The binder covers a surface of a DUF411 domain-containing protein made largely of loops, where methionine, leucine and proline side chains lie beside a cysteine-rich segment, a tyrosine and several acidic residues. All structures and effects here come from computer prediction, with no confirmation by experiment.

The target sequence is: MTKHDLSRRTVLALVAGCLASAPLRAAAPVAITVVKDPDCGCCEAWIDILRADGFAVTTQVIDYDALQALKGQSGIPEPMRSCHTARVEGYVIEGHVPPADIRRLLAERPAALGLAVPGMPLGAPGMGPEDQREAYDVHLITADGQTRIFAHYDAA

The starting design, a helical minibinder of 67 residues, is: QYESLDDLRDDFDSYDVDELEEDELIDFIRALKDFRRRNPPRSREEQRRYDKFDRRLFRAYYDWLQR

The predicted pose of the binder on its target:
């Protein structure tokens, strides 16, 4: 065995080790805080959907009147209001917004207050069976309080 | 169909909720949505009454899912 064979093995091992050292870090789960009143079962279902999608969900339970005041203080237009109000990375998420649309919001980072699904449309996430879905829109609430359609879901 | 929110609530209350099936619970949810669309709340108190009944209907539906 010659000196060259040992030297080449040593050099190749060092190079391979350096190439294998590239850091791969799992991204931290997206943290979201959901504010609800105590009696909202559909809010719980939506929270379960977010957790199954990999969000780190913290809940805050406040009474109905305090929650309505919070929506006003958050700048959510009355037509956009729903059963619960969430906050994620500086955005408001009002109501039963699909997880995919929250993730799209966070990827696009528009200058906006956040997203809303007004009311409680049947078949939105956590709002009863998807195969009986009503048509509904996800609205973007712009910084001036105007709205535009962010996503549309057809009736089932 | 229903002439008042009280009529719809009385109809729902006439059932043993444990005996309702999924489609019957969804029919009540739709009936309330249709009634609210035709009769939007004109005050904070009317909004509260609608929201309270919505919670009752959706609570009943989610309890059905747990059976």
């Amino acid at each position: 065995m010659t000196k060259h064979d040992l030297s080449r093995r040593t050099v190749l091992a060092l190079v391979a080790g350096c190439l294998a050292s590239a850091p791969l870090r799992a991204a931290a789960p997206v943290a979201i805080t959901v504010v609800k009143d105590p009696d909202c079962g559909c809010c719980e279902a939506w929270i379960d959907i977010l957790r199954a999608d990999g969000f780190a969900v913290t809940t805050q339970v406040i009474d109905y009147d305090a929650l309505q005041a919070l929506k006003g203080q958050s700048g959510i237009p009355e037509p956009m209001r729903s059963c619960h109000t969430a906050r994620v990375e500086g955005y408001v998420i009002e109501g039963h917004v699909p997880p995919a649309d929250i993730r799209r919001l966070l990827a696009e980072r528009p200058a906006a207050l956040g997203l809303a699904v007004p009311g409680m449309p049947l078949g939105a996430p956590g709002m009863g069976p998807e195969d009986q879905r009503e048509a509904y829109d996800v609205h973007l609430i712009t910084a001036d309080g105007q709205t535009r359609i962010f996503a549309h879901y057809d009736a089932a | 169909q229903y002439e008042s929110l009280d009529d719809l609530r009385d109809d729902f209350d006439s059932y043993d909720v444990d005996e309702l099936e999924e489609d019957e619970l969804i029919d009540f949810i739709r009936a309330l949505k249709d009634f609210r669309r035709r009769n939007p709340p004109r005050s904070r108190e009317e909004q509260r009454r609608y929201d309270k009944f919505d919670r009752r209907l959706f609570r009943a539906y989610y309890d059905w899912l747990q059976r």

Each trial alters the best design so far, called the working design, and is compared with it.

Is predicted binding preserved, improved, or reduced following F58I? Reduced. In the binder's third helix, F58 rests against target M127. Isoleucine keeps that contact and also reaches target C42, so the loss may reflect a branched side chain fitting this surface less well than a flat ring.

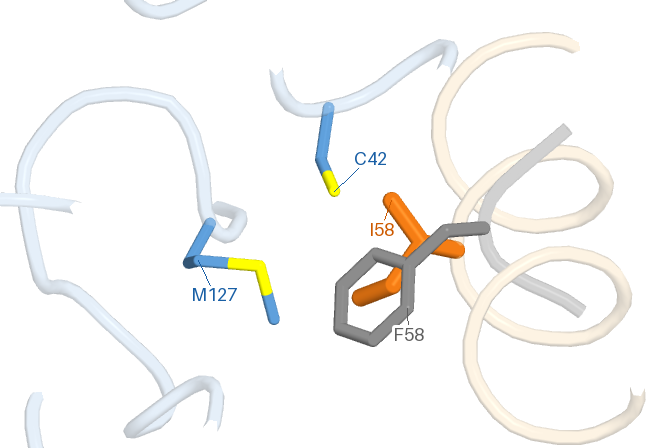
F58I with target C42 and M127, showing the old side chain in gray, the new one in orange and target residues in blue. The close-ups each come from a single predicted structure, whose polar contacts are dashed; some don't hold up in repeat predictions, and the text doesn't count them.

Is the effect of K33Q, D51A and Y62F on predicted affinity positive, negative, or null? Strongly negative. Beforehand, K33 in the binder's second helix hydrogen-bonds to the backbone of target M120. In the third helix, D51 bonds to target Y64, and Y62 to the target backbone from G126 to G128. The variant cannot be placed reliably on the target. Lost hydrogen bonds are a plausible cause, but no single substitution can be blamed.

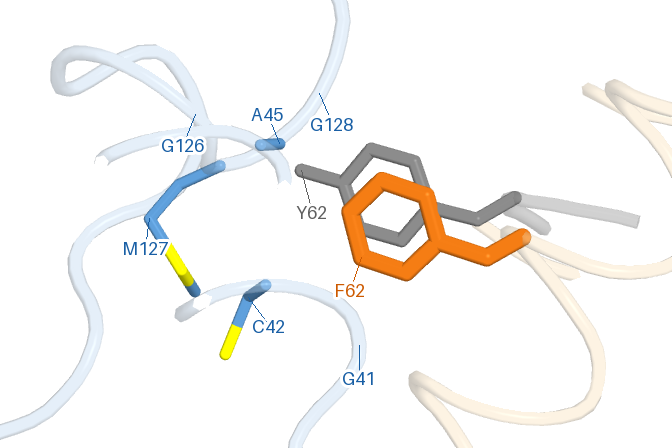
Y62F with target G41, C42, A45 and G126 to G128.

Would Q47Y, R59Q and Y61K help or hurt the modelled interaction? Hurt, badly. All three lie in the third helix, where Y61 lies against target G128 and P129, while binder Q47 and R59 only graze the target. The variant has no dependable bound position. Removing the ring from that glycine and proline may matter, though this trial cannot isolate it.

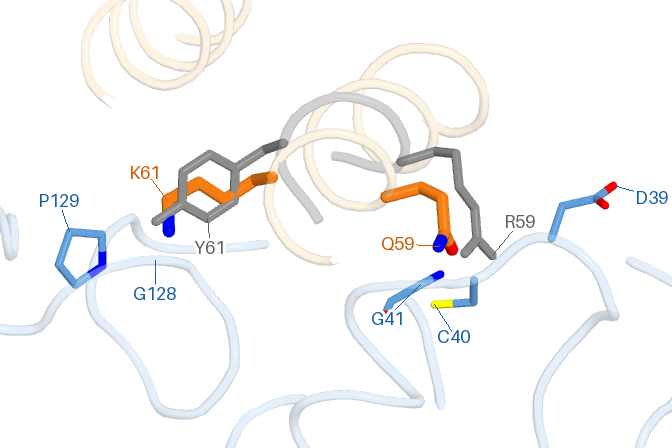
Y61K and R59Q with target D39 to G41, G128 and P129.

How would you describe the impact of E22L on predicted binding? Negligible, most likely. This second-helix glutamate only brushes target P129, and leucine finds no lasting partner, so the extra hydrophobic surface seems to go unused.

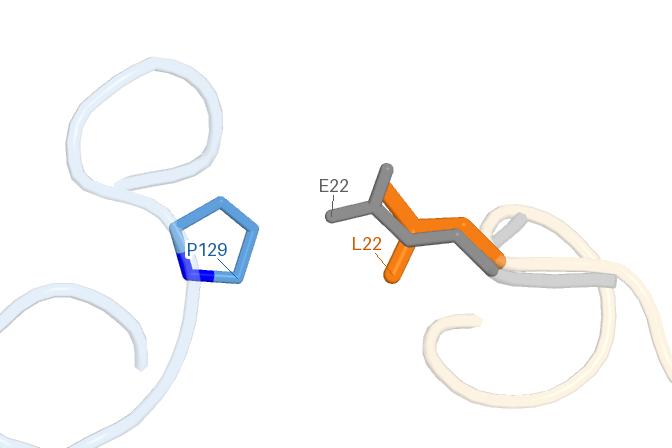
E22L with target P129.

Does R55Q preserve, improve, or reduce computed binding? It improves it. The third-helix arginine forms a salt bridge with target D37 and leans on target D39 and Y64. Glutamine hydrogen-bonds to D37 instead, while binder K52 gains salt bridges to both aspartates and contact with Y64. The shorter, neutral side chain may make room for its neighbour. R55Q enters the working design.

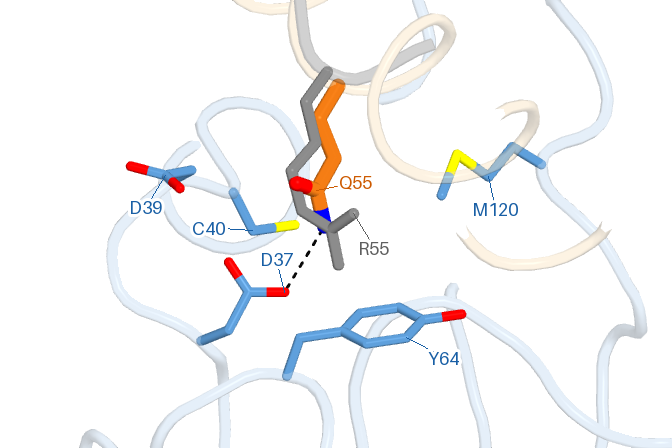
R55Q with target D37, D39, C40, Y64 and M120.

Is the expected effect of R30L on affinity positive, negative, or null? Essentially null. At this second-helix position, leucine keeps the contact with target L122 but gives up hydrogen bonding to target Q132. Binder K33 gains a salt bridge with target E134, and binder Q55 meets target C40, perhaps compensating.

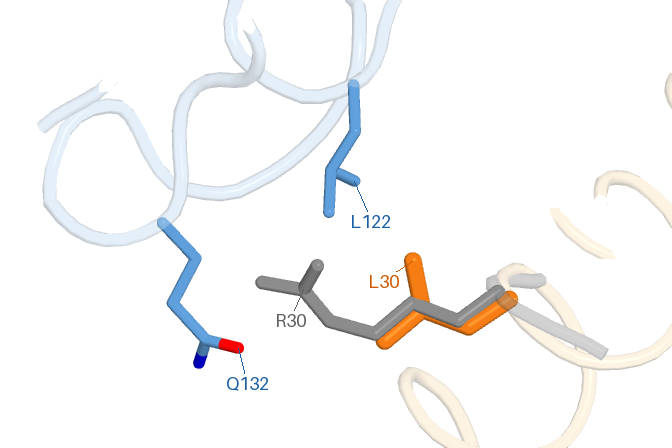
R30L with target L122 and Q132.

Would R30V help or hurt the predicted interaction? Neither, really. The smaller valine scarcely reaches target L122 and makes no bond to target Q132, while binder K33 and Q55 gain the same contacts as with leucine. Arginine appears dispensable here, though the working design retains it.

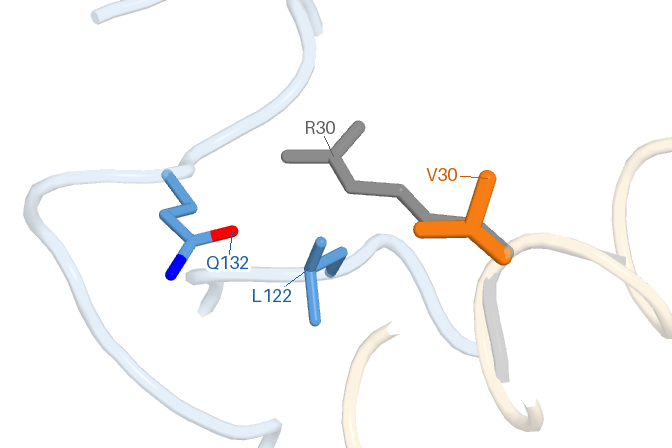
R30V with target L122 and Q132.

What impact does R37K have on modelled binding? Probably next to none. Neither side chain holds a contact with the target from this spot in the second helix, and the positive charge is unchanged.

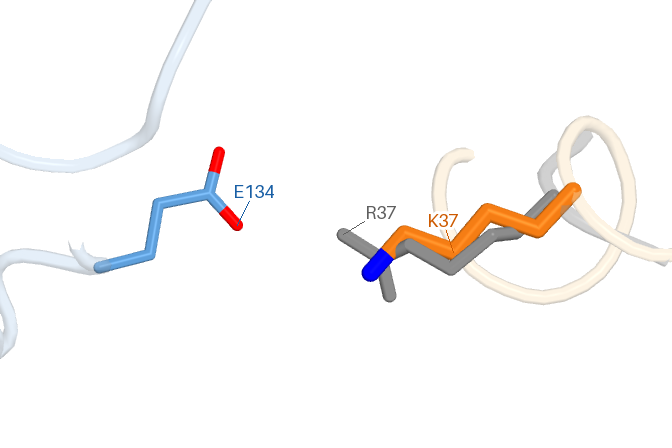
R37K with target E134.

Is predicted binding preserved, improved, or reduced following D23Q, K52R and Y62F? Reduced. Binder Q23, in the second helix, gains a hydrogen bond to target Q132. However, arginine at binder position 52 loses the lysine's hold on target D37, D39 and Y64. Binder F62 sits against target G41, C42 and A45, but lacks the hydroxyl that bonds to target D48 in the working design. Either loss could outweigh the gain.

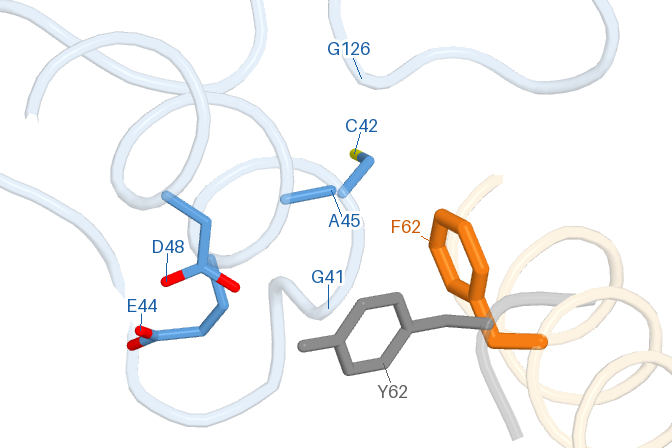
Y62F with target G41, C42, A45 and D48.

Is the effect of R30D on computed affinity positive, negative, or null? Negative, by a wide margin. Aspartate loses the bonds to target Q132 and hardly meets target L122, but the tolerated valine does likewise, so those contacts do not explain the drop. Charge is a likelier cause, since a carboxylate may be repelled by the acidic stretch around target E134. Binder K33 also loses contact with target P121, while bridging to E134.

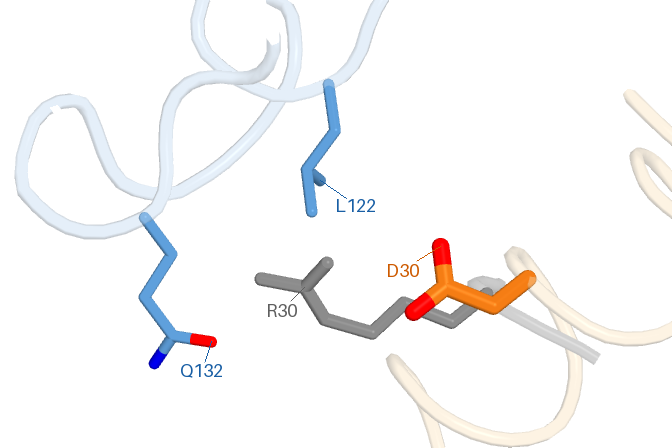
R30D with target L122 and Q132.

Would D51N, R59D and L65E, all in the third helix, help or hurt the modelled interaction? Help. Binder position 59 trades a salt bridge with target E44 for contact with target C40 and hydrogen bonds to the backbone of G41 and C42. A short carboxylate is well suited to accepting bonds from backbone amides. Binder N51 loses the bond to target Y64, and binder position 65 stays out of contact.

Elsewhere, binder K33 and R44 gain salt bridges to target E134 and E78 respectively, while binder K52 loses its own. The backbone bonds may explain the gain, but the substitutions are tested only as a group, and all three are carried forward.

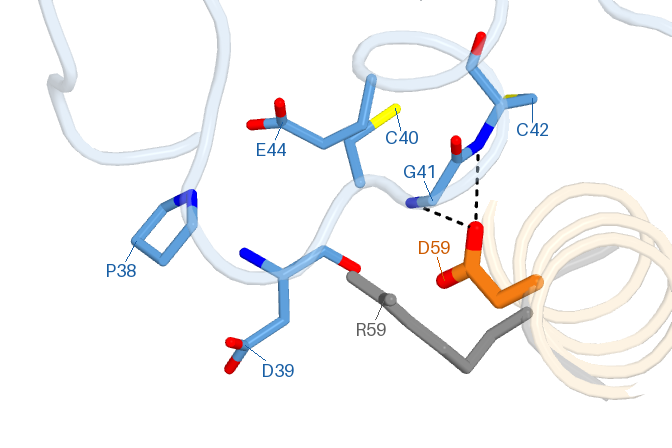
R59D with target C40, G41, C42 and E44.

How would you describe the impact of D54T, F58N and D59V on predicted binding? Very negative, most likely. Binder position 54 still touches target M120. Binder F58 by now spans target C42, M120, L122 and M127, of which asparagine keeps only C42 and M127. Valine cannot make the backbone bonds of binder D59, and binder Q55 lets go of target D37. Poorer packing and lost hydrogen bonds may both contribute.

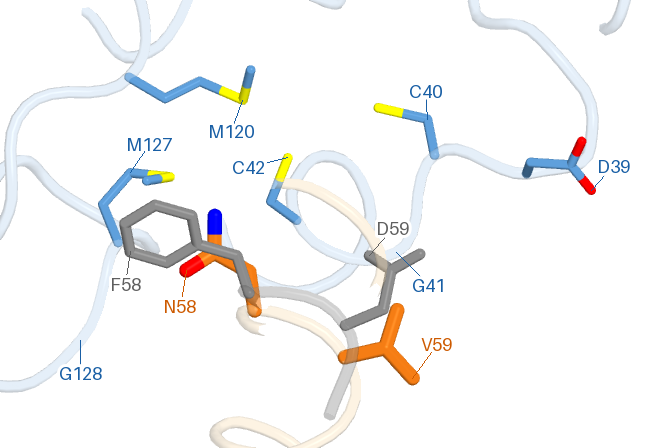
F58N and D59V with target C40 to C42, M120 and M127.

Do D54Y, Q55H and F58W preserve, improve, or reduce expected binding? They reduce it. Binder Y54 adds a hydrogen bond to the backbone of target M120, but binder K33 loses its bond there. Histidine gives up target D37 and C40, and tryptophan shifts from target C42 and M120 toward G128. Although binder Y62 gains contacts, the bulkier set seems to disturb the existing fit.

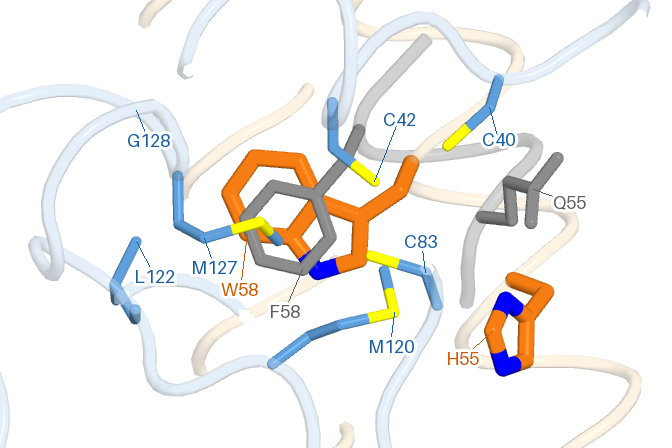
F58W and Q55H with target C40, C42, M120, L122, M127 and G128.

Is the effect of K52W on modelled affinity positive, negative, or null? About null. Tryptophan lies against target Y64 as lysine does. Binder I29 picks up target L122 while binder Q55 loses its bond to target D37, possibly an even trade. The working design keeps lysine.

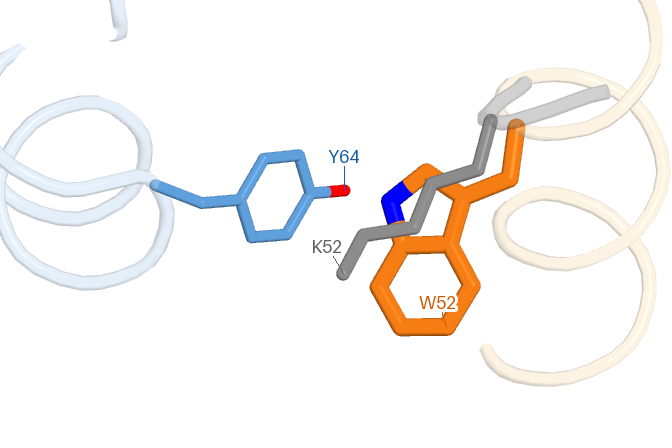
K52W with target Y64.

Would D54E help or hurt the predicted interaction? Help. Both acids rest on target M120 from the third helix, so the contacts offer no clear explanation. Glutamate's extra methylene may let it settle more comfortably against the methionine. D54E joins the working design.

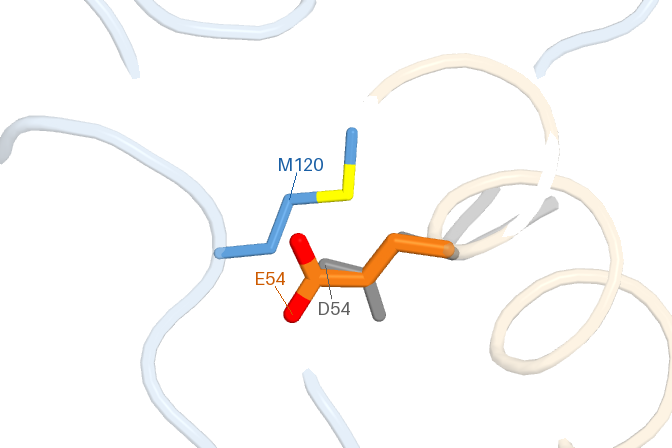
D54E with target M120.

What impact do S14R, E54Y and F58W have on computed binding? Most likely a large negative one. Binder position 14, in the first helix, makes no lasting contact either way. Tyrosine again bonds to the backbone of target M120, and tryptophan again leaves target C42 and M120. Binder K33, K52 and D59 lose their packing against target E134, Y64 and C40 respectively. Both trials with this aromatic pair fare poorly, suggesting crowding, though neither ring is tested alone.

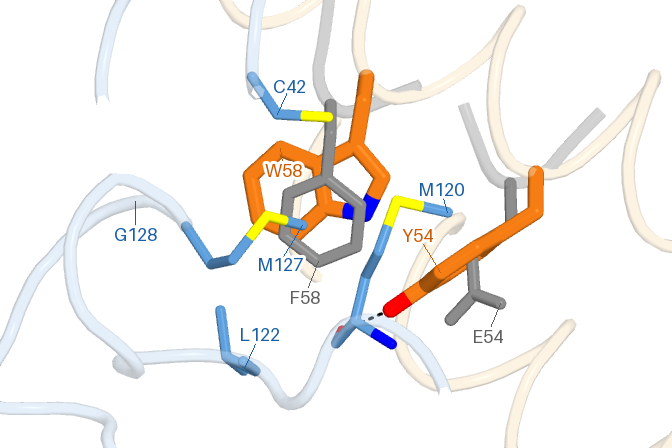
F58W and E54Y with target C42, M120, L122, M127 and G128.

The best design overall carries D51N, D54E, R55Q, R59D and L65E. Its interface is modelled with confidence, and it is predicted to bind far better than the starting design.

Its sequence is: QYESLDDLRDDFDSYDVDELEEDELIDFIRALKDFRRRNPPRSREEQRRYNKFEQRLFDAYYDWEQR

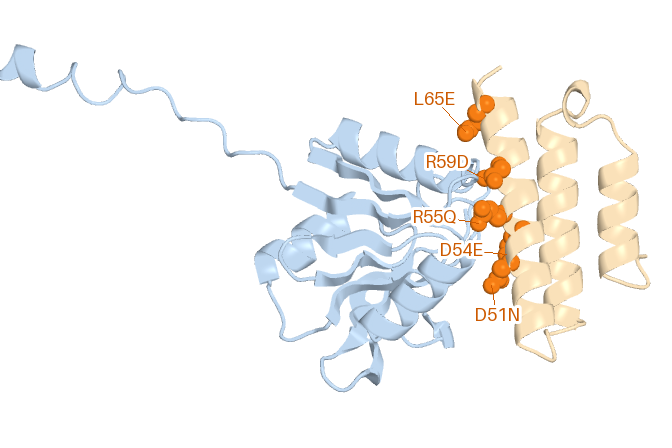
The final complex, with the target in pale blue, the binder in pale orange and side chains that differ from the start as orange spheres.

What does this target want from a binder? The predictions favor phenylalanine at binder position 58, against target C42, M120, L122 and M127. Around it they favor glutamate at 54 on target M120, glutamine at 55 bonding to target D37 and, on evidence from grouped substitutions, aspartate at 59 facing the backbone of target G41 and C42. Binder tyrosines 61 and 62 cover the target's small residues, binder I26 adds hydrophobic contact, and binder K33, R44 and R48 pair with target E134, E78 and D65.

Binder position 30 accepts arginine, leucine or valine, and 52 accepts lysine or tryptophan. The predictions disfavor aspartate at 30 and isoleucine at 58, along with combinations that put larger rings at both 54 and 58, replace the tyrosine at 61 or 62, or remove hydrogen bonds to the target's backbone.